An isoleucine in a helix near the C-terminus lay at the centre of this binding site, touched by four residues of the starting nanobody. It belonged to the target, a nucleotidyltransferase domain-containing protein from a Candidatus Pacearchaeota archaeon. All structures and rankings here were computed, and none was checked by experiment.

Target sequence: MDKKKSIKIIKEFAKKLGKEYDIERIIFFGSRATGNYSRDSDIDLIIVSEDFKGMNRLQRGVNMYNYWPWIIPVDFICLTKNEFNQLKNKITIVQQAIKEGILFN

Starting nanobody: QVQLVESGGGSVQAGGSLRLSCAASGTTSSINAMGWFRQAPGKEREGVAALHRELDFPYYADSVKGRFTVSLDNAKNTVYLQMNSLKPEDTALYYCAANTGGSLKLLSPEVYDYWGQGTQVTVSA

Modelled complex:
Amino acid sequence: MDKKKSIKIIKEFAKKLGKEYDIERIIFFGSRATGNYSRDSDIDLIIVSEDFKGMNRLQRGVNMYNYWPWIIPVDFICLTKNEFNQLKNKITIVQQAIKEGILFN
Amino acid sequence: QVQLVESGGGSVQAGGSLRLSCAASGTTSSINAMGWFRQAPGKEREGVAALHRELDFPYYADSVKGRFTVSLDNAKNTVYLQMNSLKPEDTALYYCAANTGGSLKLLSPEVYDYWGQGTQVTVSA
């Protein structure tokens, strides 16, 4: 699945998710965002929302799969605003995603 | 449409400083990021520095880290490039560019939609 179709799916996901979560931003990153991907490559997403406060990392991800009906593999990195701001300023996967990803408002 | 006007170029000796400005006008609400690029004679245009407005995150080429600072004045819709400790290899035509899309590869010229006419920076030994 090409980058354009991935973007369309992510927009539909964001619209569904936004009905239940106050989503600050979504960043699409990884091989499918850069175009260097295989058929089995995951869609990689950073999701930023204050609604993740009080949830551990596993709960955040599990809850996101309820809004992902597509068969395509997806990985979620779910962060609060503060967690995102701390990780963007260090050598992390989040900082890498900011340098090469696609931002959805 | 977006129009970009650079200023602040000039000649300076090595070790000196210059501050470039780029004023944006038109549909400036569509701008997500602004970047500075440069092109020396016989070379390809290369990314120097960029700033994403919403992420508040600056991007720098390795060759300018620690010497150049990109900043934004929202009231004037103006992005700046403070260039310190200038070297002869910094000599180039410097361009301002505006990104209106979602890509975060902001040191890549291909993701930019609007370009200024350029301002010359010349650094003598």

Residues were numbered sequentially along each chain, without an antibody numbering scheme. The nanobody's CDR2 loop lay against that isoleucine, Ile98, while CDR3 ran beside the strand that followed. Each design was compared with the template, meaning the best design so far.

The first design put proline in place of Leu55, a CDR2 residue that rested on the target's Arg25, Phe84 and Ile98 and made a backbone hydrogen bond to Lys88. It ranked far lower, with no reliable binding mode predicted. Proline probably could not fill the same space, and its ring may have distorted the loop.

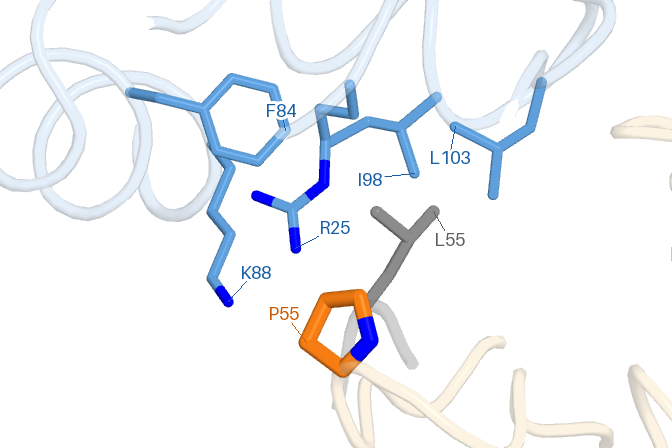
Proline in place of Leu55, overlaid on the template's pose near target Arg25, Phe84 and Ile98, with the old side chain gray, the new one orange and target residues blue. The close-ups each come from a single predicted structure, whose polar contacts are dashed; some don't hold up in repeat predictions, and the text doesn't count them.

Next, tryptophan replaced both Tyr59 in CDR2 and Ser103 in CDR3. The tyrosine had contacted target Ile98 and Lys99 and hydrogen-bonded to the Ile98 backbone, whereas the serine only grazed Gly101. The ranking fell steeply, and the nanobody could not be placed with confidence. Loss of the tyrosine hydroxyl or crowding by either indole could have been responsible.

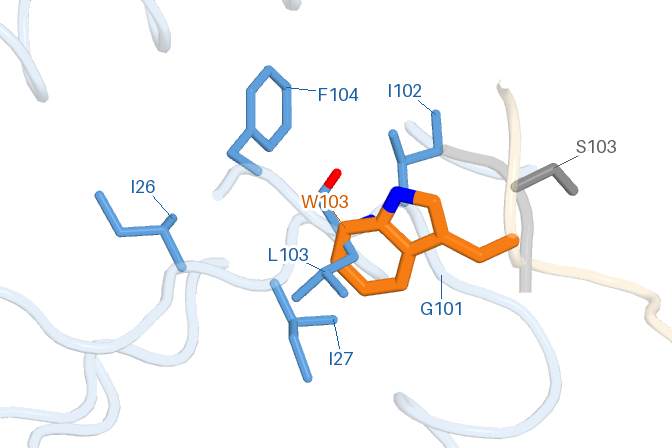
Tryptophan in place of Ser103, overlaid on the template's pose near target Gly101 and Ile102.

Arginine was then tried in place of Met34, a CDR1 residue with no consistent target contact. The rank was essentially unchanged. Arginine made no lasting contact either, and although CDR2 traded some contacts, including the Leu55 hydrogen bond to target Lys88, the shifts apparently mattered little.

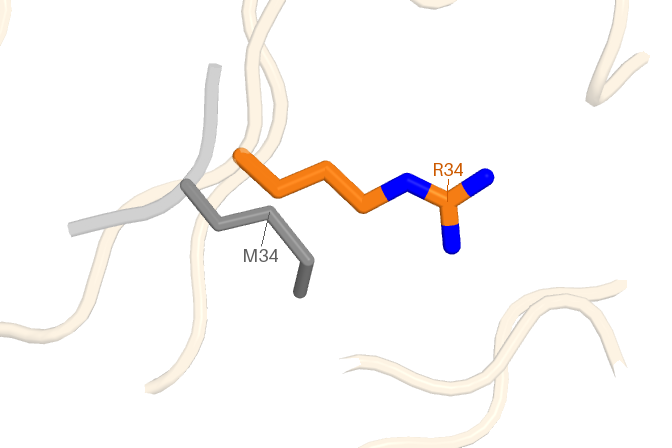
Arginine in place of Met34, with no target residue near enough to draw.

Another design had histidine in place of Glu54, which hydrogen-bonded to target Asn105, and aspartate in place of Lys105, which lay against target Glu100. It ranked much lower and had no dependable pose. Aspartate may have been repelled by Glu100, though the mutation at 54 could also have contributed.

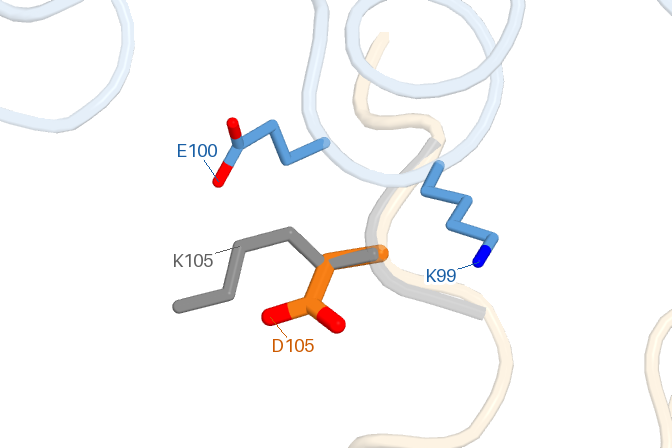
Aspartate in place of Lys105, beside target Lys99 and Glu100.

Valine in place of Leu104 altered a CDR3 residue that nestled against target Ile98, Gly101 and Leu103 and shared a backbone hydrogen bond with Gly101. This single mutation sent the design far down the ranking, leaving no convincing complex. Valine is also hydrophobic, so the likely problem was its shorter reach or its branching next to the backbone.

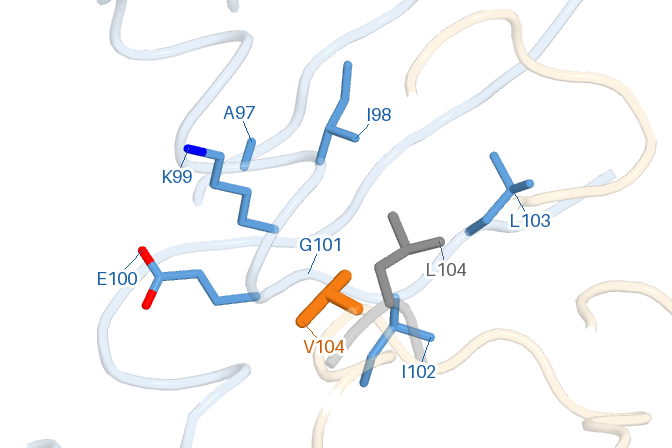
Valine in place of Leu104, overlaid on the template's pose near target Ile98, Gly101 and Leu103.

Prolines were then substituted for that same Leu104 and for Phe57, whose ring lay across target Lys88, Gln95, Ile98 and Lys99. The design ranked far lower, its placement uncertain. Both large hydrophobic side chains were gone, and proline has no amide hydrogen to offer a backbone partner.

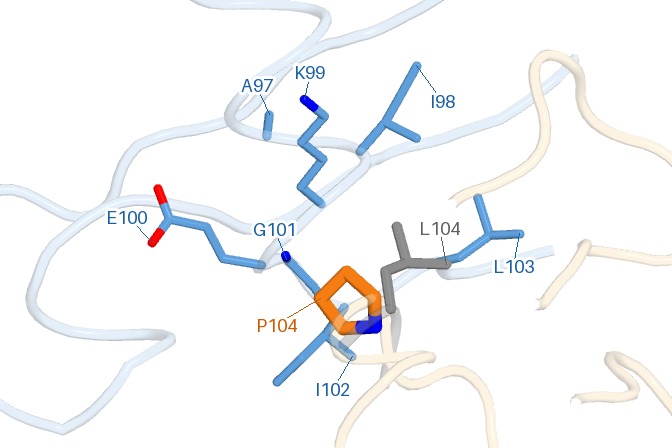
Proline in place of Leu104, overlaid on the template's pose near target Ile98, Gly101 and Leu103.

With alanine in place of Ser103, at its light contact with target Gly101, the design ranked about level with the template. Alanine brushed Gly101 and Ile102, while the nanobody's Lys105 lost touch with Glu100. The serine hydroxyl seemed dispensable.

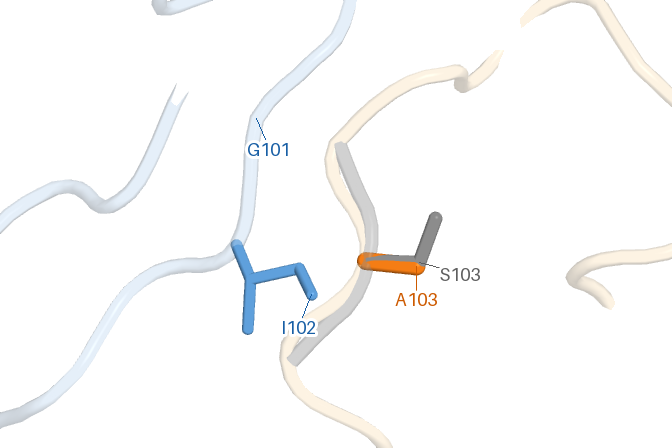
Alanine in place of Ser103, beside target Gly101 and Ile102.

The following design carried arginine in place of Gly102, whose backbone paired with target Leu103, and histidine in place of Lys105, the neighbour of target Glu100. It ranked higher and became the template. Arginine kept the pairing, added a hydrogen bond to the Leu103 backbone and lay along target Ile102 and Phe104, despite the like charge of Lys11 nearby. Histidine only skimmed Lys99 and Gly101. The added strand contacts were the likelier source of the gain, although neither mutation was tested alone.

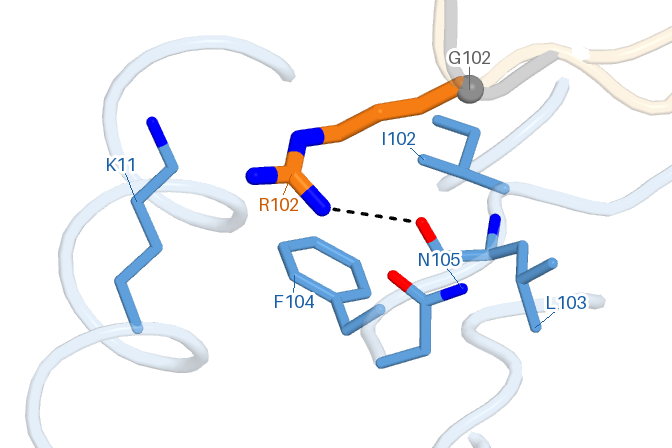
Arginine in place of Gly102, among target Lys11, Ile102, Leu103 and Phe104.

Tryptophans then took the places of Phe57, now on target Gln95, Ile98 and Lys99, and Tyr59, still hydrogen-bonded to the Ile98 backbone. A much lower rank followed, without a trustworthy pose. The larger rings may not have fitted against the helix, and tryptophan at 59 had now appeared in two steep declines, though never by itself.

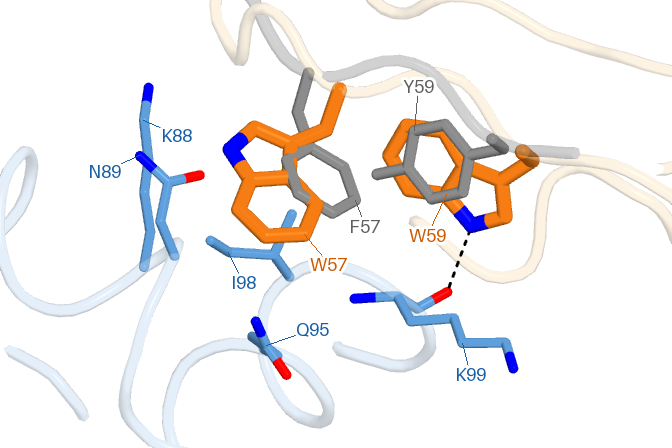
Tryptophans in place of Phe57 and Tyr59, near target Lys88, Gln95, Ile98 and Lys99.

Glutamate was introduced in place of Ser103, which still only grazed target Gly101. This design ranked higher and was carried forward. The glutamate formed a salt bridge with target Lys3 and leaned on Ile102. Its length and negative charge probably secured a partner that serine and alanine could not.

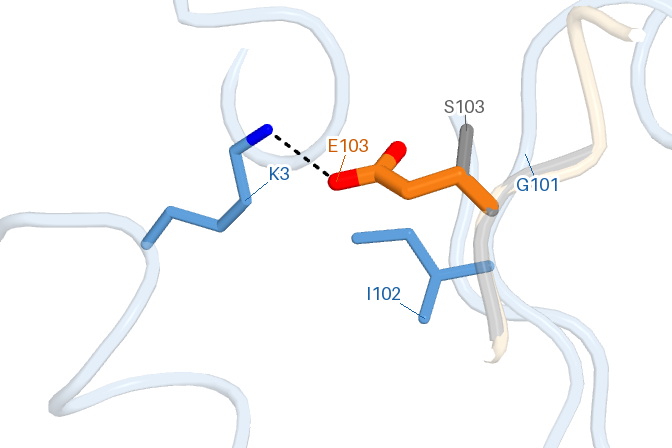
Glutamate in place of Ser103, with target Lys3, Gly101 and Ile102.

Valine in place of Glu54, the partner of target Asn105, was combined with histidine in place of Arg102, which covered target Ile102 and Phe104. The pair ranked lower. Valine lost Asn105 and scarcely reached Arg25. Histidine kept both hydrogen bonds to Leu103 but lost the packing on either side, so either mutation could have accounted for the drop.

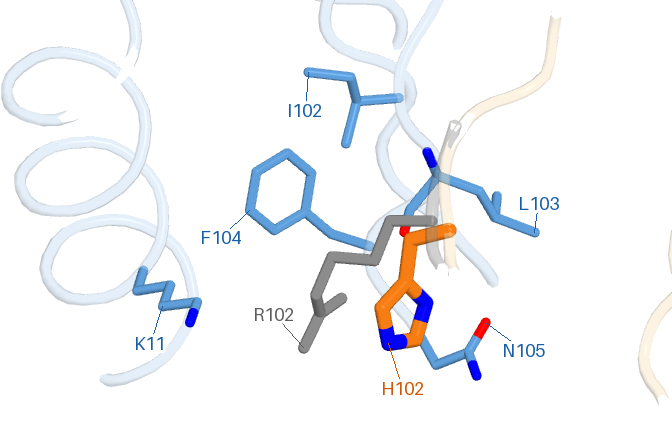
Histidine in place of Arg102, near target Lys11, Ile102, Leu103 and Phe104.

In CDR2, glutamate replaced Asp56, which lightly touched target Lys88, and isoleucine replaced Phe57 on the helix. The result ranked far below the template. Glutamate found no stable partner, and isoleucine met Lys88 and Ile98 but gave up Gln95 and Lys99. A flat ring probably covered this surface better than a branched chain.

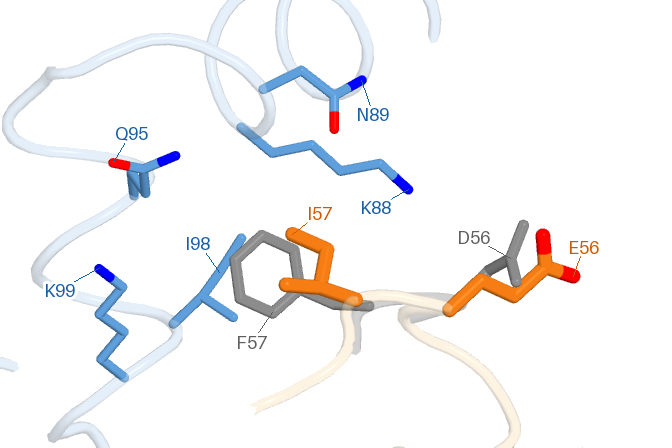
Glutamate in place of Asp56 and isoleucine in place of Phe57, near target Lys88, Gln95, Ile98 and Lys99.

A further design put lysine in place of Leu55, still against target Arg25, Phe84 and Ile98, and valine in place of Leu104, which now also reached target Ile27. It ranked far lower and yielded no credible complex. Valine alone had done as much earlier, so the cost of lysine was unclear, although a positive charge near Arg25 and Lys88 was plausibly unwelcome.

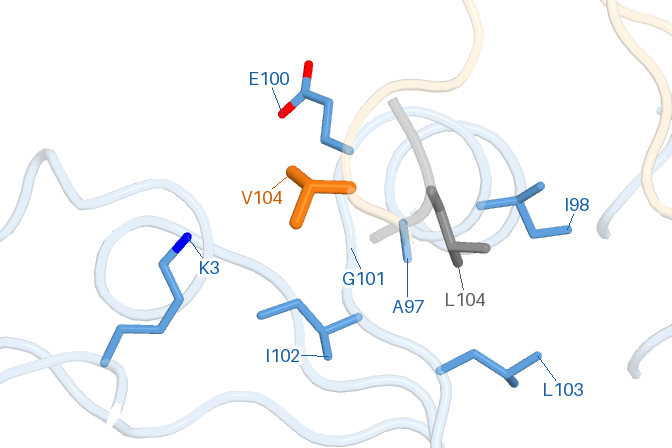
Valine in place of Leu104, overlaid on the template's pose near target Ala97, Ile98, Gly101 and Leu103.

Isoleucine in place of Arg53, a CDR2 residue without lasting target contact, came together with arginine in place of His105, which just brushed target Lys99. The design ranked higher, and both mutations entered the template. Arg105 settled against target Glu100, where a long, positive side chain presumably suited the acidic neighbour. Ile53 made no consistent contact, but an indirect contribution could not be excluded.

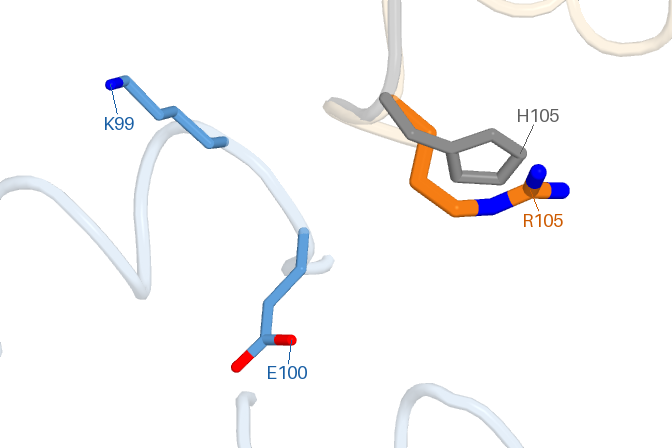
Arginine in place of His105, beside target Lys99 and Glu100.

Histidine then replaced Glu103, salt-bridged to target Lys3, and glycine replaced Arg105, which lay on target Glu100. The rank dropped sharply. Histidine touched Ile102 but formed no salt bridge, and glycine merely grazed Lys99 and Gly101. Losing two oppositely charged pairings at once was the probable cause.

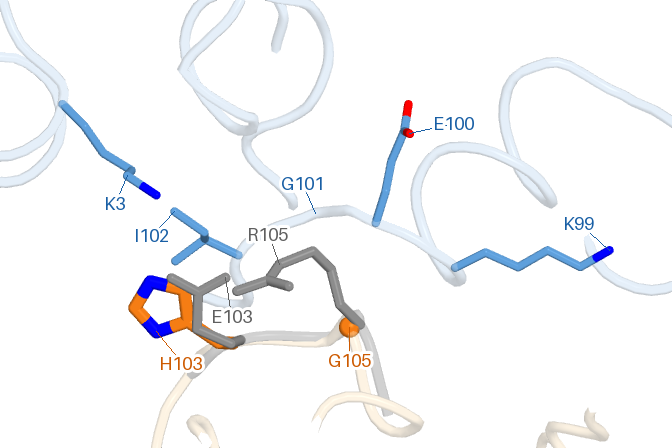
Histidine in place of Glu103 and glycine in place of Arg105, near target Lys3, Glu100 and Ile102.

Glycine in place of Arg105 was also paired with glutamate in place of Arg102, the residue spanning target Ile102 and Phe104. This design ranked much lower. Glutamate retained only the backbone pairing with Leu103, glycine again lost Glu100, and the nanobody's Glu54 no longer packed against Asn105. Removing the like charge near target Lys11 apparently did not offset these losses.

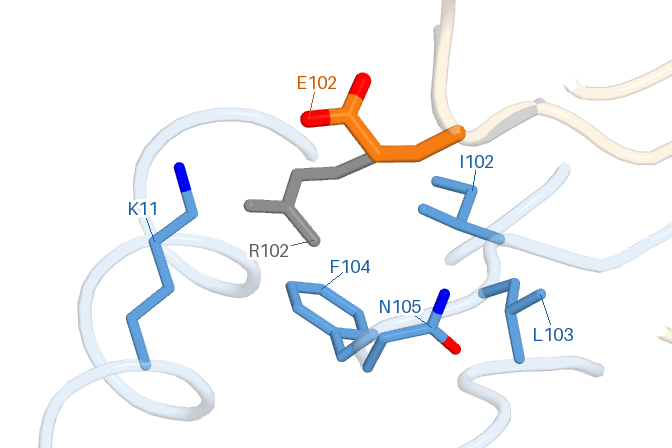
Glutamate in place of Arg102, near target Lys11, Ile102, Leu103 and Phe104.

In CDR1, glycine in place of Ala33 accompanied arginine in place of Met34, at two positions without consistent target contact. The ranking hardly moved, and the template was kept. Neither new residue engaged the target, which probably explained the indifference.

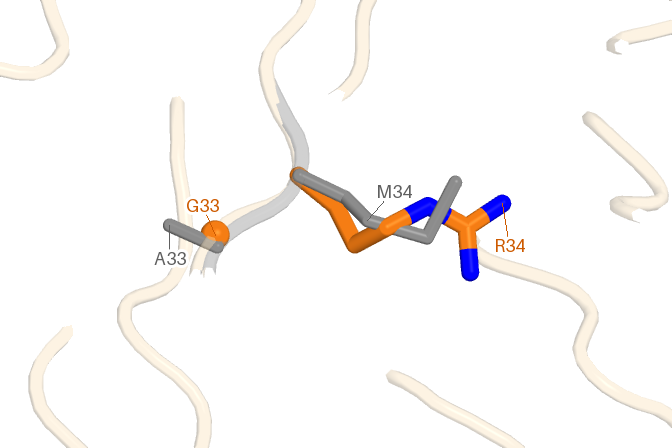
Glycine in place of Ala33 and arginine in place of Met34, with no target residue near enough to draw.

The best design overall carried Ile53, Arg102, Glu103 and Arg105 and ranked far higher than the starting nanobody. In its confidently predicted interface, Glu54 also formed a salt bridge with target Arg25, while framework Lys65 sat near the like charge of target Lys99.

Final nanobody: QVQLVESGGGSVQAGGSLRLSCAASGTTSSINAMGWFRQAPGKEREGVAALHIELDFPYYADSVKGRFTVSLDNAKNTVYLQMNSLKPEDTALYYCAANTGRELRLLSPEVYDYWGQGTQVTVSA

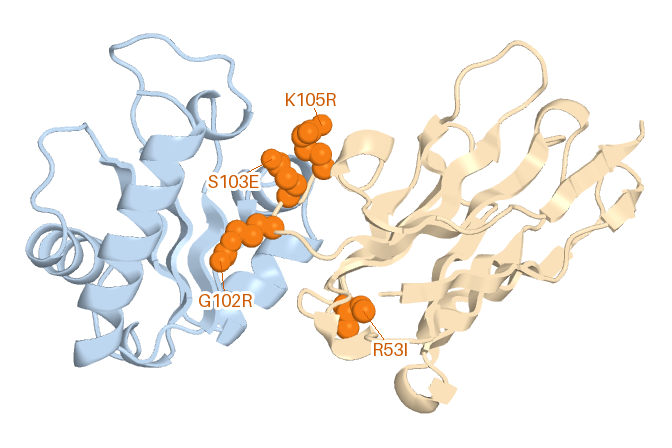
The whole final complex, with the target pale blue, the nanobody pale orange and the side chains that differ from the start as orange spheres.

The predictions favored a binder that surrounded target Ile98 with well-fitted hydrophobic side chains: leucine at 55 and 104, phenylalanine at 57, and tyrosine at 59, which also hydrogen-bonded to the helix backbone. They favored CDR3 backbone pairing with target Gly101 and Leu103, together with long, charged side chains around this core. These were glutamate at 103 for target Lys3, arginine at 102 across Ile102 and Phe104, arginine at 105 beside Glu100, and glutamate at 54 for Arg25 and Asn105.

The clearest mutations to avoid were proline at 55 and valine at 104, each damaging alone. On the weaker evidence of paired mutations, the predictions also disfavored tryptophan at 59, replacing Phe57 or Glu54, and glycine or aspartate at 105. The CDR1 mutations at 33 and 34 offered no predicted gain.